The target is bacterial citrate lyase subunit beta.

Target sequence: MKTLNKHRMRRSMLFVPGANAAMVSNAFIYQADALMFDLEDSVILREKDAARRLVYHALQHPLYQEVETIVRVNALDSAYGLADLQAVVRGGADIVRLPKTDTAQDVVDMERENRRH

Starting minibinder: SIEIEYLPAEFEITKDGKTYTYPAILKMIFEDDILVKVKIILILNKKDREEYPREQIKDFFNKSGYEVDLRLYYN

Predicted structure:
Amino acid sequence: MKTLNKHRMRRSMLFVPGANAAMVSNAFIYQADALMFDLEDSVILREKDAARRLVYHALQHPLYQEVETIVRVNALDSAYGLADLQAVVRGGADIVRLPKTDTAQDVVDMERENRRH
Amino acid sequence: SIEIEYLPAEFEITKDGKTYTYPAILKMIFEDDILVKVKIILILNKKDREEYPREQIKDFFNKSGYEVDLRLYYN
């Protein structure tokens, strides 16, 4: 694993919607530096479970062991997040990306205002 | 049986129309092969730590089911 404060200069990253079976199955062909599989905003609710399973199985393909894999999961407080996270770990992804929440602006506001004391 | 797994993670903050990603580590605790607890270990440089209120960060992630462990590092 690279250092935890890894810099992000000029890396190619291919965004792969998790419900797109063709892209999920073939993304290694494009030789990007990293692949980001998305289970969150690019996947409609009724496809979230199927996308999880598709990405889980794709991650175990030997060719995906040779490229950095990142999975964006659904929020842990949603119906999907814990299952997504378990699939990411058991599938062998390198990095999990936590989704933006409606509170991203709240964090910025709090850091400036200290939200009242 | 209890199994502990660590997984590199990233979280995003949007500021002035730009999205920045920050590193973290998830500590995941499995009991009988079932994920039962998730902790997020935040790794902030000195500048970011001073800028982001610790309790608000903890509250942000606790709402999502994370137990937060803040570490002062590096760099």

All structures are computed, and every binding outcome is inferred from them rather than measured.

In the first step, a variant with asparagine in place of Glu3 and leucine in place of Glu51 is predicted to bind about as well as the starting design. Binder Glu3, on the first strand, gives up a salt bridge to target Arg90, and position 51 has no stable contact before or after. The bridge appears dispensable here, and the starting design remains the incumbent.

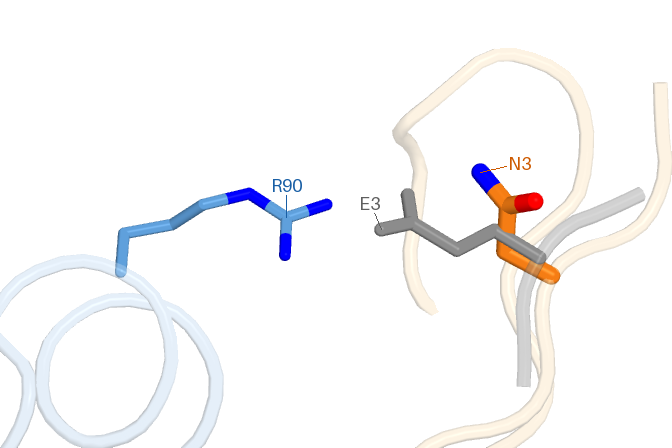
Asparagine in place of Glu3 with target Arg90, the old side chain in gray, the new one in orange and the target in blue. Each close-up shows one of several predicted models, with close polar atoms joined by dashes; the text counts only contacts that most of the models share.

Summed up briefly, the prediction for threonine in place of Leu35 with alanine in place of Pro53 is far worse. Binder Leu35, on the third strand, rests against target Leu85 and hydrogen-bonds through its backbone to target Gln86, while Pro53 has no lasting contact. The variant cannot be placed reliably on the target. A shorter, more polar threonine may cover Leu85 poorly, although removing the loop proline could also matter.

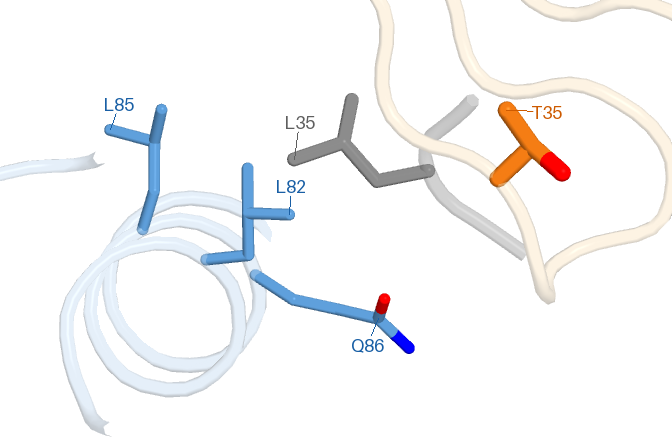
Threonine in place of Leu35, overlaid on the incumbent's pose, with target Leu82, Leu85 and Gln86.

As a variant of the incumbent, the design with valine in place of Thr21 and glutamate in place of Pro53 is predicted to be about equally effective. Binder Val21 grazes target Arg97, and position 53 stays free. In a shifted pose, binder Glu10 gains a salt bridge to target Arg10 and binder Ile40 meets target Leu98, but these additions bring no clear advantage and neither swap is kept.

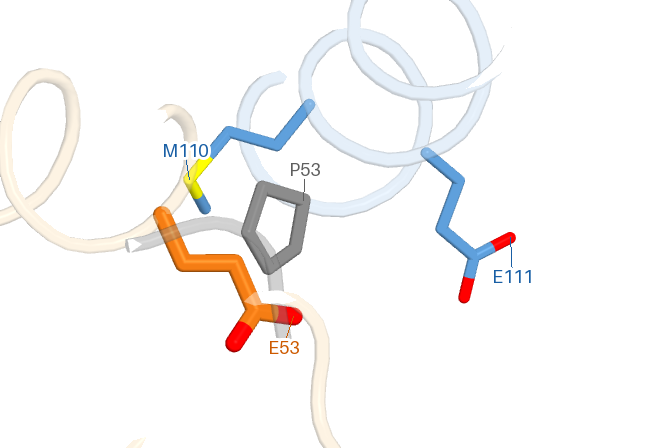
Glutamate in place of Pro53, with target Met110 and Glu111.

Relative to the incumbent, alanine in place of Val38 with phenylalanine in place of Gln56 makes the modelled interaction neither clearly stronger nor weaker. Binder Val38, on the third strand, lies against target Leu76 and Leu85, which the smaller alanine scarcely reaches. Binder Phe56 finds no stable partner, and binder Phe60 leaves target Thr103. Full packing at position 38 seems unnecessary, and the incumbent stands.

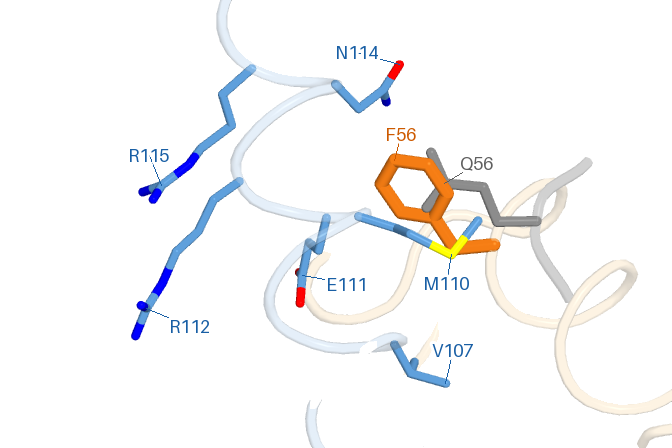
Phenylalanine in place of Gln56, with target Val107, Met110, Glu111 and Asn114.

Tyrosine in place of Phe30, together with glycine in place of Ser64, weakens predicted affinity. Binder Phe30, on the second strand, covers target Gln86, Val89 and Arg90, while binder Ser64 brushes target Leu76 and Asp77. The variant has no dependable pose. The added hydroxyl may fit poorly, or glycine may loosen the binder's second helix.

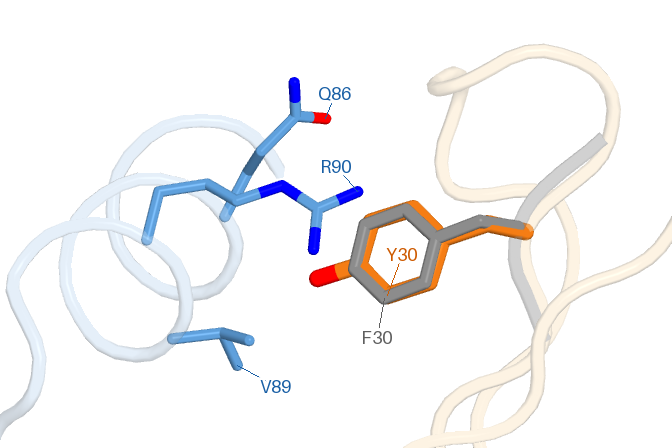
Tyrosine in place of Phe30, overlaid on the incumbent's pose, with target Gln86, Val89 and Arg90.

For predicted binding, phenylalanine in place of Val38 with histidine in place of Tyr52 is harmful. In the incumbent, Val38 contacts target Leu76 and Leu85, and the loop residue Tyr52 only skims target Glu111. The variant's placement is uncertain. A site that accepts alanine may lack room for an aromatic ring, but the histidine could equally be responsible.

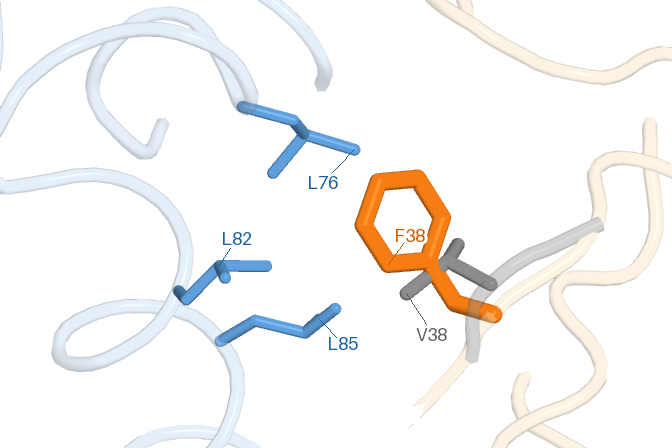
Phenylalanine in place of Val38, with target Leu76, Leu82 and Leu85.

The variant with glutamate in place of Pro53 and phenylalanine in place of Gln56 behaves in the model as roughly equivalent to the incumbent. Neither position holds the target before or after, which probably explains the indifference. Binder Phe60 again slips off target Thr103 at no evident cost, and the swaps are dropped.

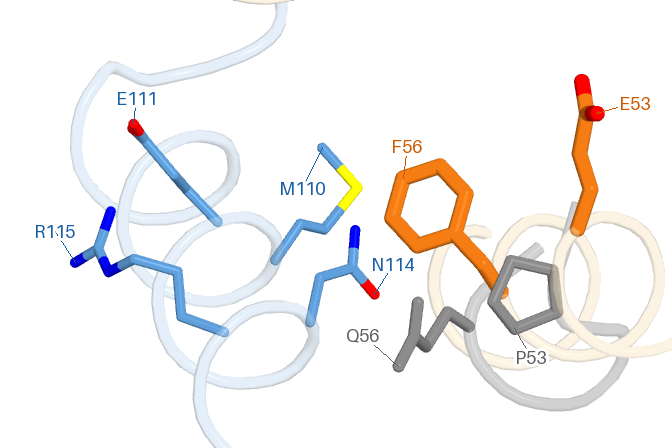
Phenylalanine in place of Gln56 and glutamate in place of Pro53, with target Met110, Glu111, Asn114 and Arg115.

In a word, the prediction for histidine in place of Tyr52 with methionine in place of Gly65 is worse. These binder loop positions lose their faint contacts with target Glu111 and Leu76, respectively, and the pose moves binder Phe60 away from target Thr101 and Thr103. His52 has now appeared in two unfavorable steps, which casts suspicion on it without isolating its effect.

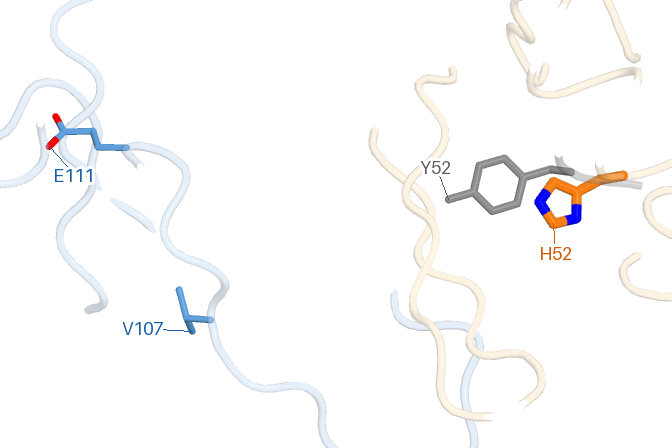
Histidine in place of Tyr52, with target Val107 and Glu111.

As a variant of the incumbent, the design with isoleucine in place of Leu7 and arginine in place of Lys63 is a stronger predicted binder. On the first strand, binder Leu7 contacts target Val96, whereas isoleucine also reaches target Val89. Binder Arg63 lightly touches target Asp77, as lysine does, and also Asp106. Binder Ala9 settles against target Val96 as binder Phe30 leaves Val89. Isoleucine favors strands and plausibly fits this hydrophobic patch better, though the credit cannot be divided. Both swaps enter the new incumbent.

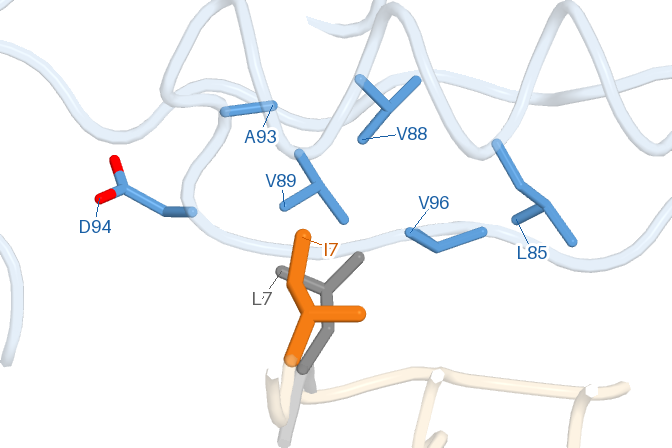
Isoleucine in place of Leu7, with target Val88, Val89, Ala93 and Val96.

Relative to this incumbent, arginine in place of Tyr6 with tyrosine in place of Phe60 leaves the computed interaction about as strong. Binder position 6 has no stable contact in either form. On the second helix, binder Tyr60 retains the ring's contact with target Thr103 and adds Ala104, suggesting that either aromatic residue serves. Neither swap is retained.

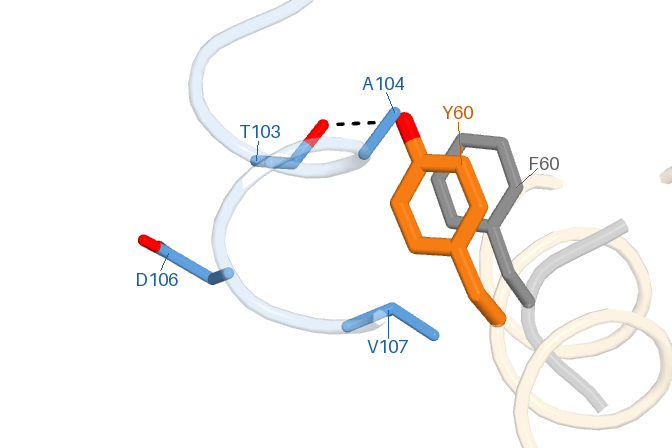
Tyrosine in place of Phe60, with target Thr103, Ala104, Asp106 and Val107.

Phenylalanine in place of both Glu3 and Tyr66 greatly weakens predicted affinity. Binder position 3 loses its salt bridge to target Arg90, and loop position 66 loses its hold on target Leu76. Despite some new contacts elsewhere, binder Phe30 and Phe60 come away from target Arg90 and Thr103, respectively. Because the bridge is expendable in the first step, the likelier causes are a bulky hydrophobic group at position 3 or the missing hydroxyl at position 66.

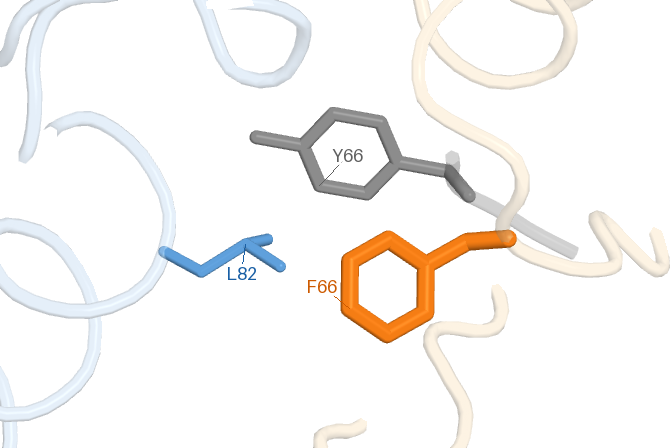
Phenylalanine in place of Tyr66, with target Leu82 and the incumbent overlaid on the new pose.

For predicted binding, arginine in place of Glu5 with leucine in place of Ser64 is essentially inconsequential. Binder position 5 leans on target Val89 with either charge, presumably through the side chain's aliphatic stem. Binder Leu64 contacts target Thr101 and forms a backbone hydrogen bond with target Leu76. Target Arg90 trades its bridge to binder Glu3 for a backbone hydrogen bond involving binder Asp33. Gains and losses may cancel, and the incumbent is unchanged.

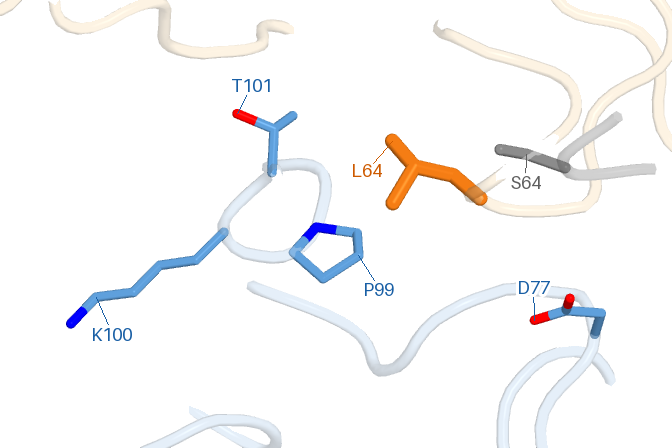
Leucine in place of Ser64, with target Asp77, Pro99, Lys100 and Thr101.

The variant with phenylalanine in place of Met28 and aspartate in place of Ser64 behaves as a compromised binder in the model. Binder Phe28 contacts target Leu85 and Val89, as methionine does. Binder Asp64 gains a backbone hydrogen bond with target Asp77 but brings like charges together. Although binder Ile7 and Phe30 gain packing, binder Leu35, Val38 and Phe60 lose contacts. Charge repulsion is a plausible cause, as is displacement by the larger ring.

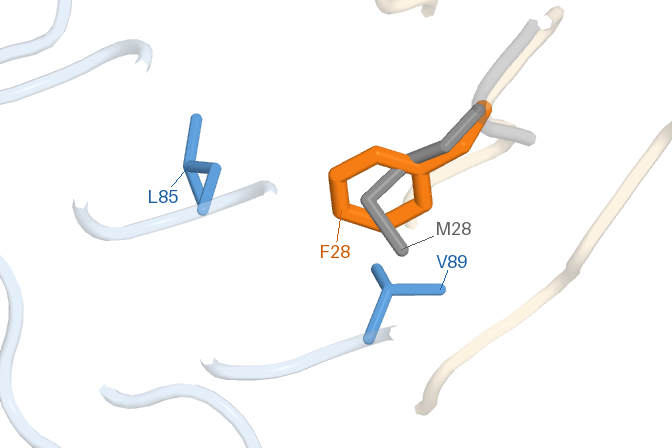
Phenylalanine in place of Met28, with target Leu85 and Val89.

The one-word prediction for threonine in place of Pro8 with tryptophan in place of Glu10 is worse. The backbone hydrogen bonds to target Val96 and Leu98 persist, and binder Thr8 and Trp10 add packing against target Ile95 and Ile70, respectively. Tryptophan, however, cannot reproduce the salt bridges from binder Glu10 to target Arg10 and Arg97. That loss probably outweighs the added packing, though the shifted pose also sheds other hydrophobic contacts and brings binder Asp16 near target Glu111.

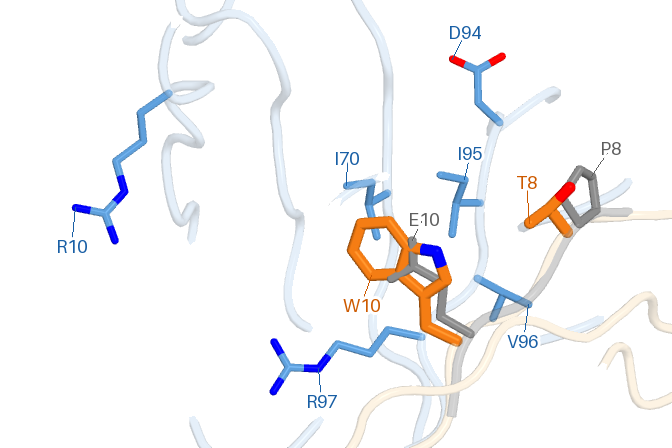
Tryptophan in place of Glu10 and threonine in place of Pro8, with target Arg10, Ile70, Ile95 and Arg97.

As a variant of the incumbent, the design with glutamine in place of Phe30 and histidine in place of Phe60 is a far weaker predicted binder. Binder Gln30 hydrogen-bonds to target Gln86 and Arg90 instead of covering them with a ring. Binder His60 stays against target Thr103 and adds hydrogen bonds to target Thr101 and the Asp102 backbone. Binder Glu3, Glu5 and Leu35 lose contacts as the pose moves. Hydrogen bonds, which must compete with water, appear to be poor compensation for phenylalanine packing at one or both sites.

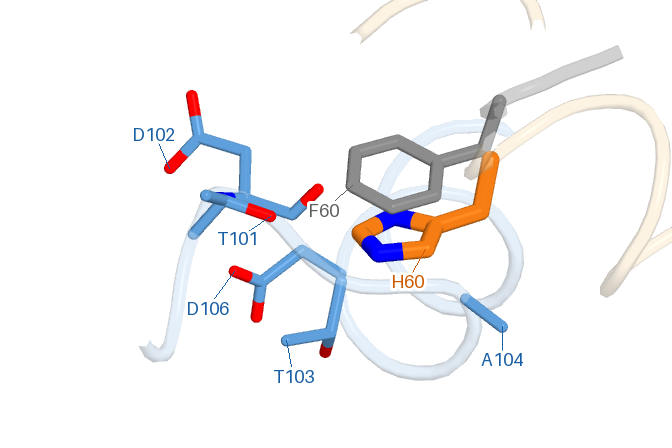
Histidine in place of Phe60, with target Thr101, Asp102 and Thr103.

Relative to the incumbent, arginine in place of Glu5 with lysine in place of Pro8 makes the predicted interaction stronger. Binder Arg5 preserves the contact with target Val89. Binder Lys8 keeps the backbone bond to target Val96 and, along with binder Ile7, now lies against target Ile95. Binder Glu12 gains backbone bonds to target Leu98 and Lys100, while binder Ala9, Leu26 and Leu35 lose some packing. Removing proline may let the strand pair over a longer stretch, a reading consistent with the earlier neutral step containing Arg5, although neither swap is tested alone. Both are carried forward.

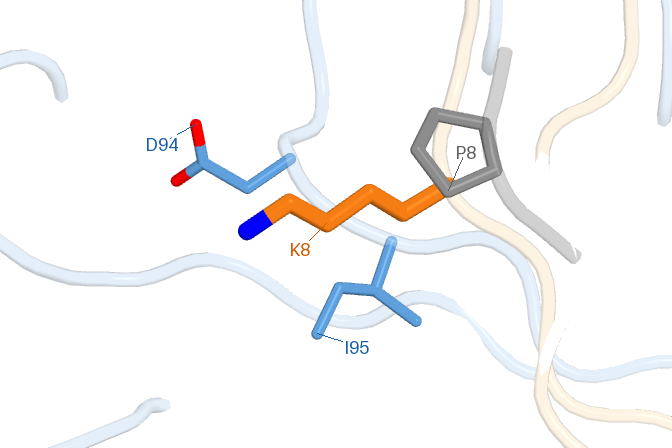
Lysine in place of Pro8, with target Asp94 and Ile95.

Tyrosine in place of Arg63, together with asparagine in place of Ser64, sharply lowers predicted affinity. In this incumbent, Arg63 forms a salt bridge with target Asp77, whereas tyrosine lies against target Val107 and Met110. Binder Asn64 exchanges serine's light contacts for a hydrogen bond to target Thr101. The pose gains some contacts, but binder Glu3 loses target Arg90 and binder Ile7 loses target Ile95. The Asp77 bridge may help hold the binder in position, and the swaps are discarded.

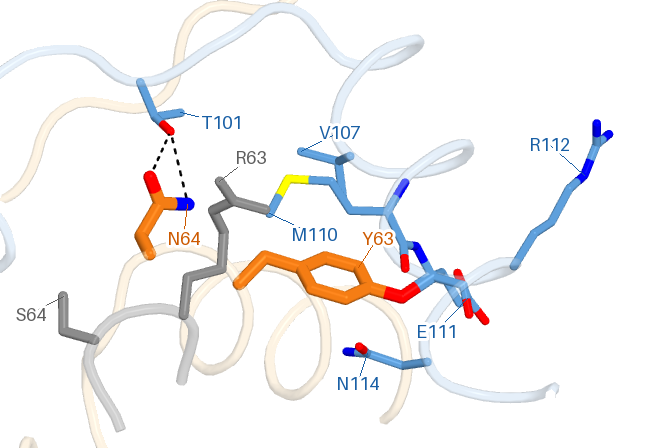
Tyrosine in place of Arg63 and asparagine in place of Ser64, with target Thr101, Val107 and Met110 and the incumbent overlaid on the new pose.

The best design overall carries arginine in place of Glu5, isoleucine in place of Leu7, lysine in place of Pro8 and arginine in place of Lys63. It is predicted to bind far better than the starting design, and its interface is modelled with confidence.

Final sequence: SIEIRYIKAEFEITKDGKTYTYPAILKMIFEDDILVKVKIILILNKKDREEYPREQIKDFFNRSGYEVDLRLYYN

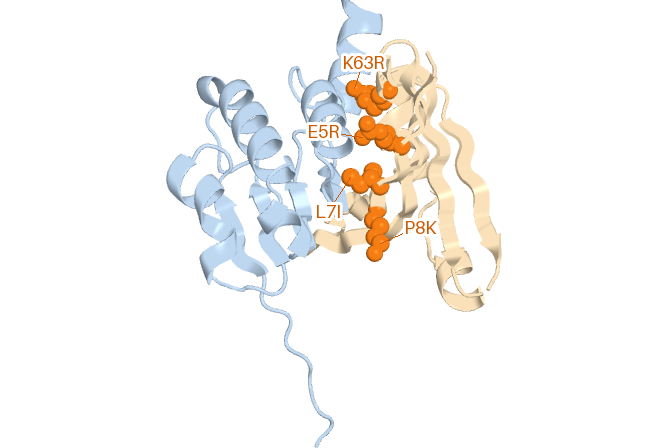
The whole final complex, with the target in pale blue, the binder in pale orange and the side chains that differ from the start as orange spheres.

The predictions favor a binder whose first strand pairs, through the backbone at positions 8, 10 and 12, with target Val96, Leu98 and Lys100. Along that strand, the preferred design has isoleucine at position 7 against target Val89, Ala93, Ile95 and Val96, long side chains at positions 5 and 8, and phenylalanine at position 11 against target Leu98. Complementary charges surround this pairing: binder Glu10 and Glu12 meet target Arg97, binder Asp33 and the more dispensable Glu3 meet target Arg90, and binder Arg63 meets target Asp77.

The remaining packing comes from hydrophobic and aromatic side chains. Binder Met28, Phe30, Phe61 and Tyr66 cover the target helix from Leu82 to Val89, and binder Phe60, where tyrosine appears tolerated, rests on target Leu98, Pro99 and Lys100.

Because the swaps come in pairs, the cautions are inferences. The predictions disfavor removing the charge at binder position 10 or 63, placing an acid beside target Asp77, and replacing binder Phe30 and Phe60 together with smaller polar residues. Added bulk at binder positions 3, 28, 30 and 38, threonine at 35, histidine at 52 and phenylalanine at 66 are also suspect. The swaps tried at binder positions without stable target contacts, such as 6, 51, 53 and 56, show no predicted benefit.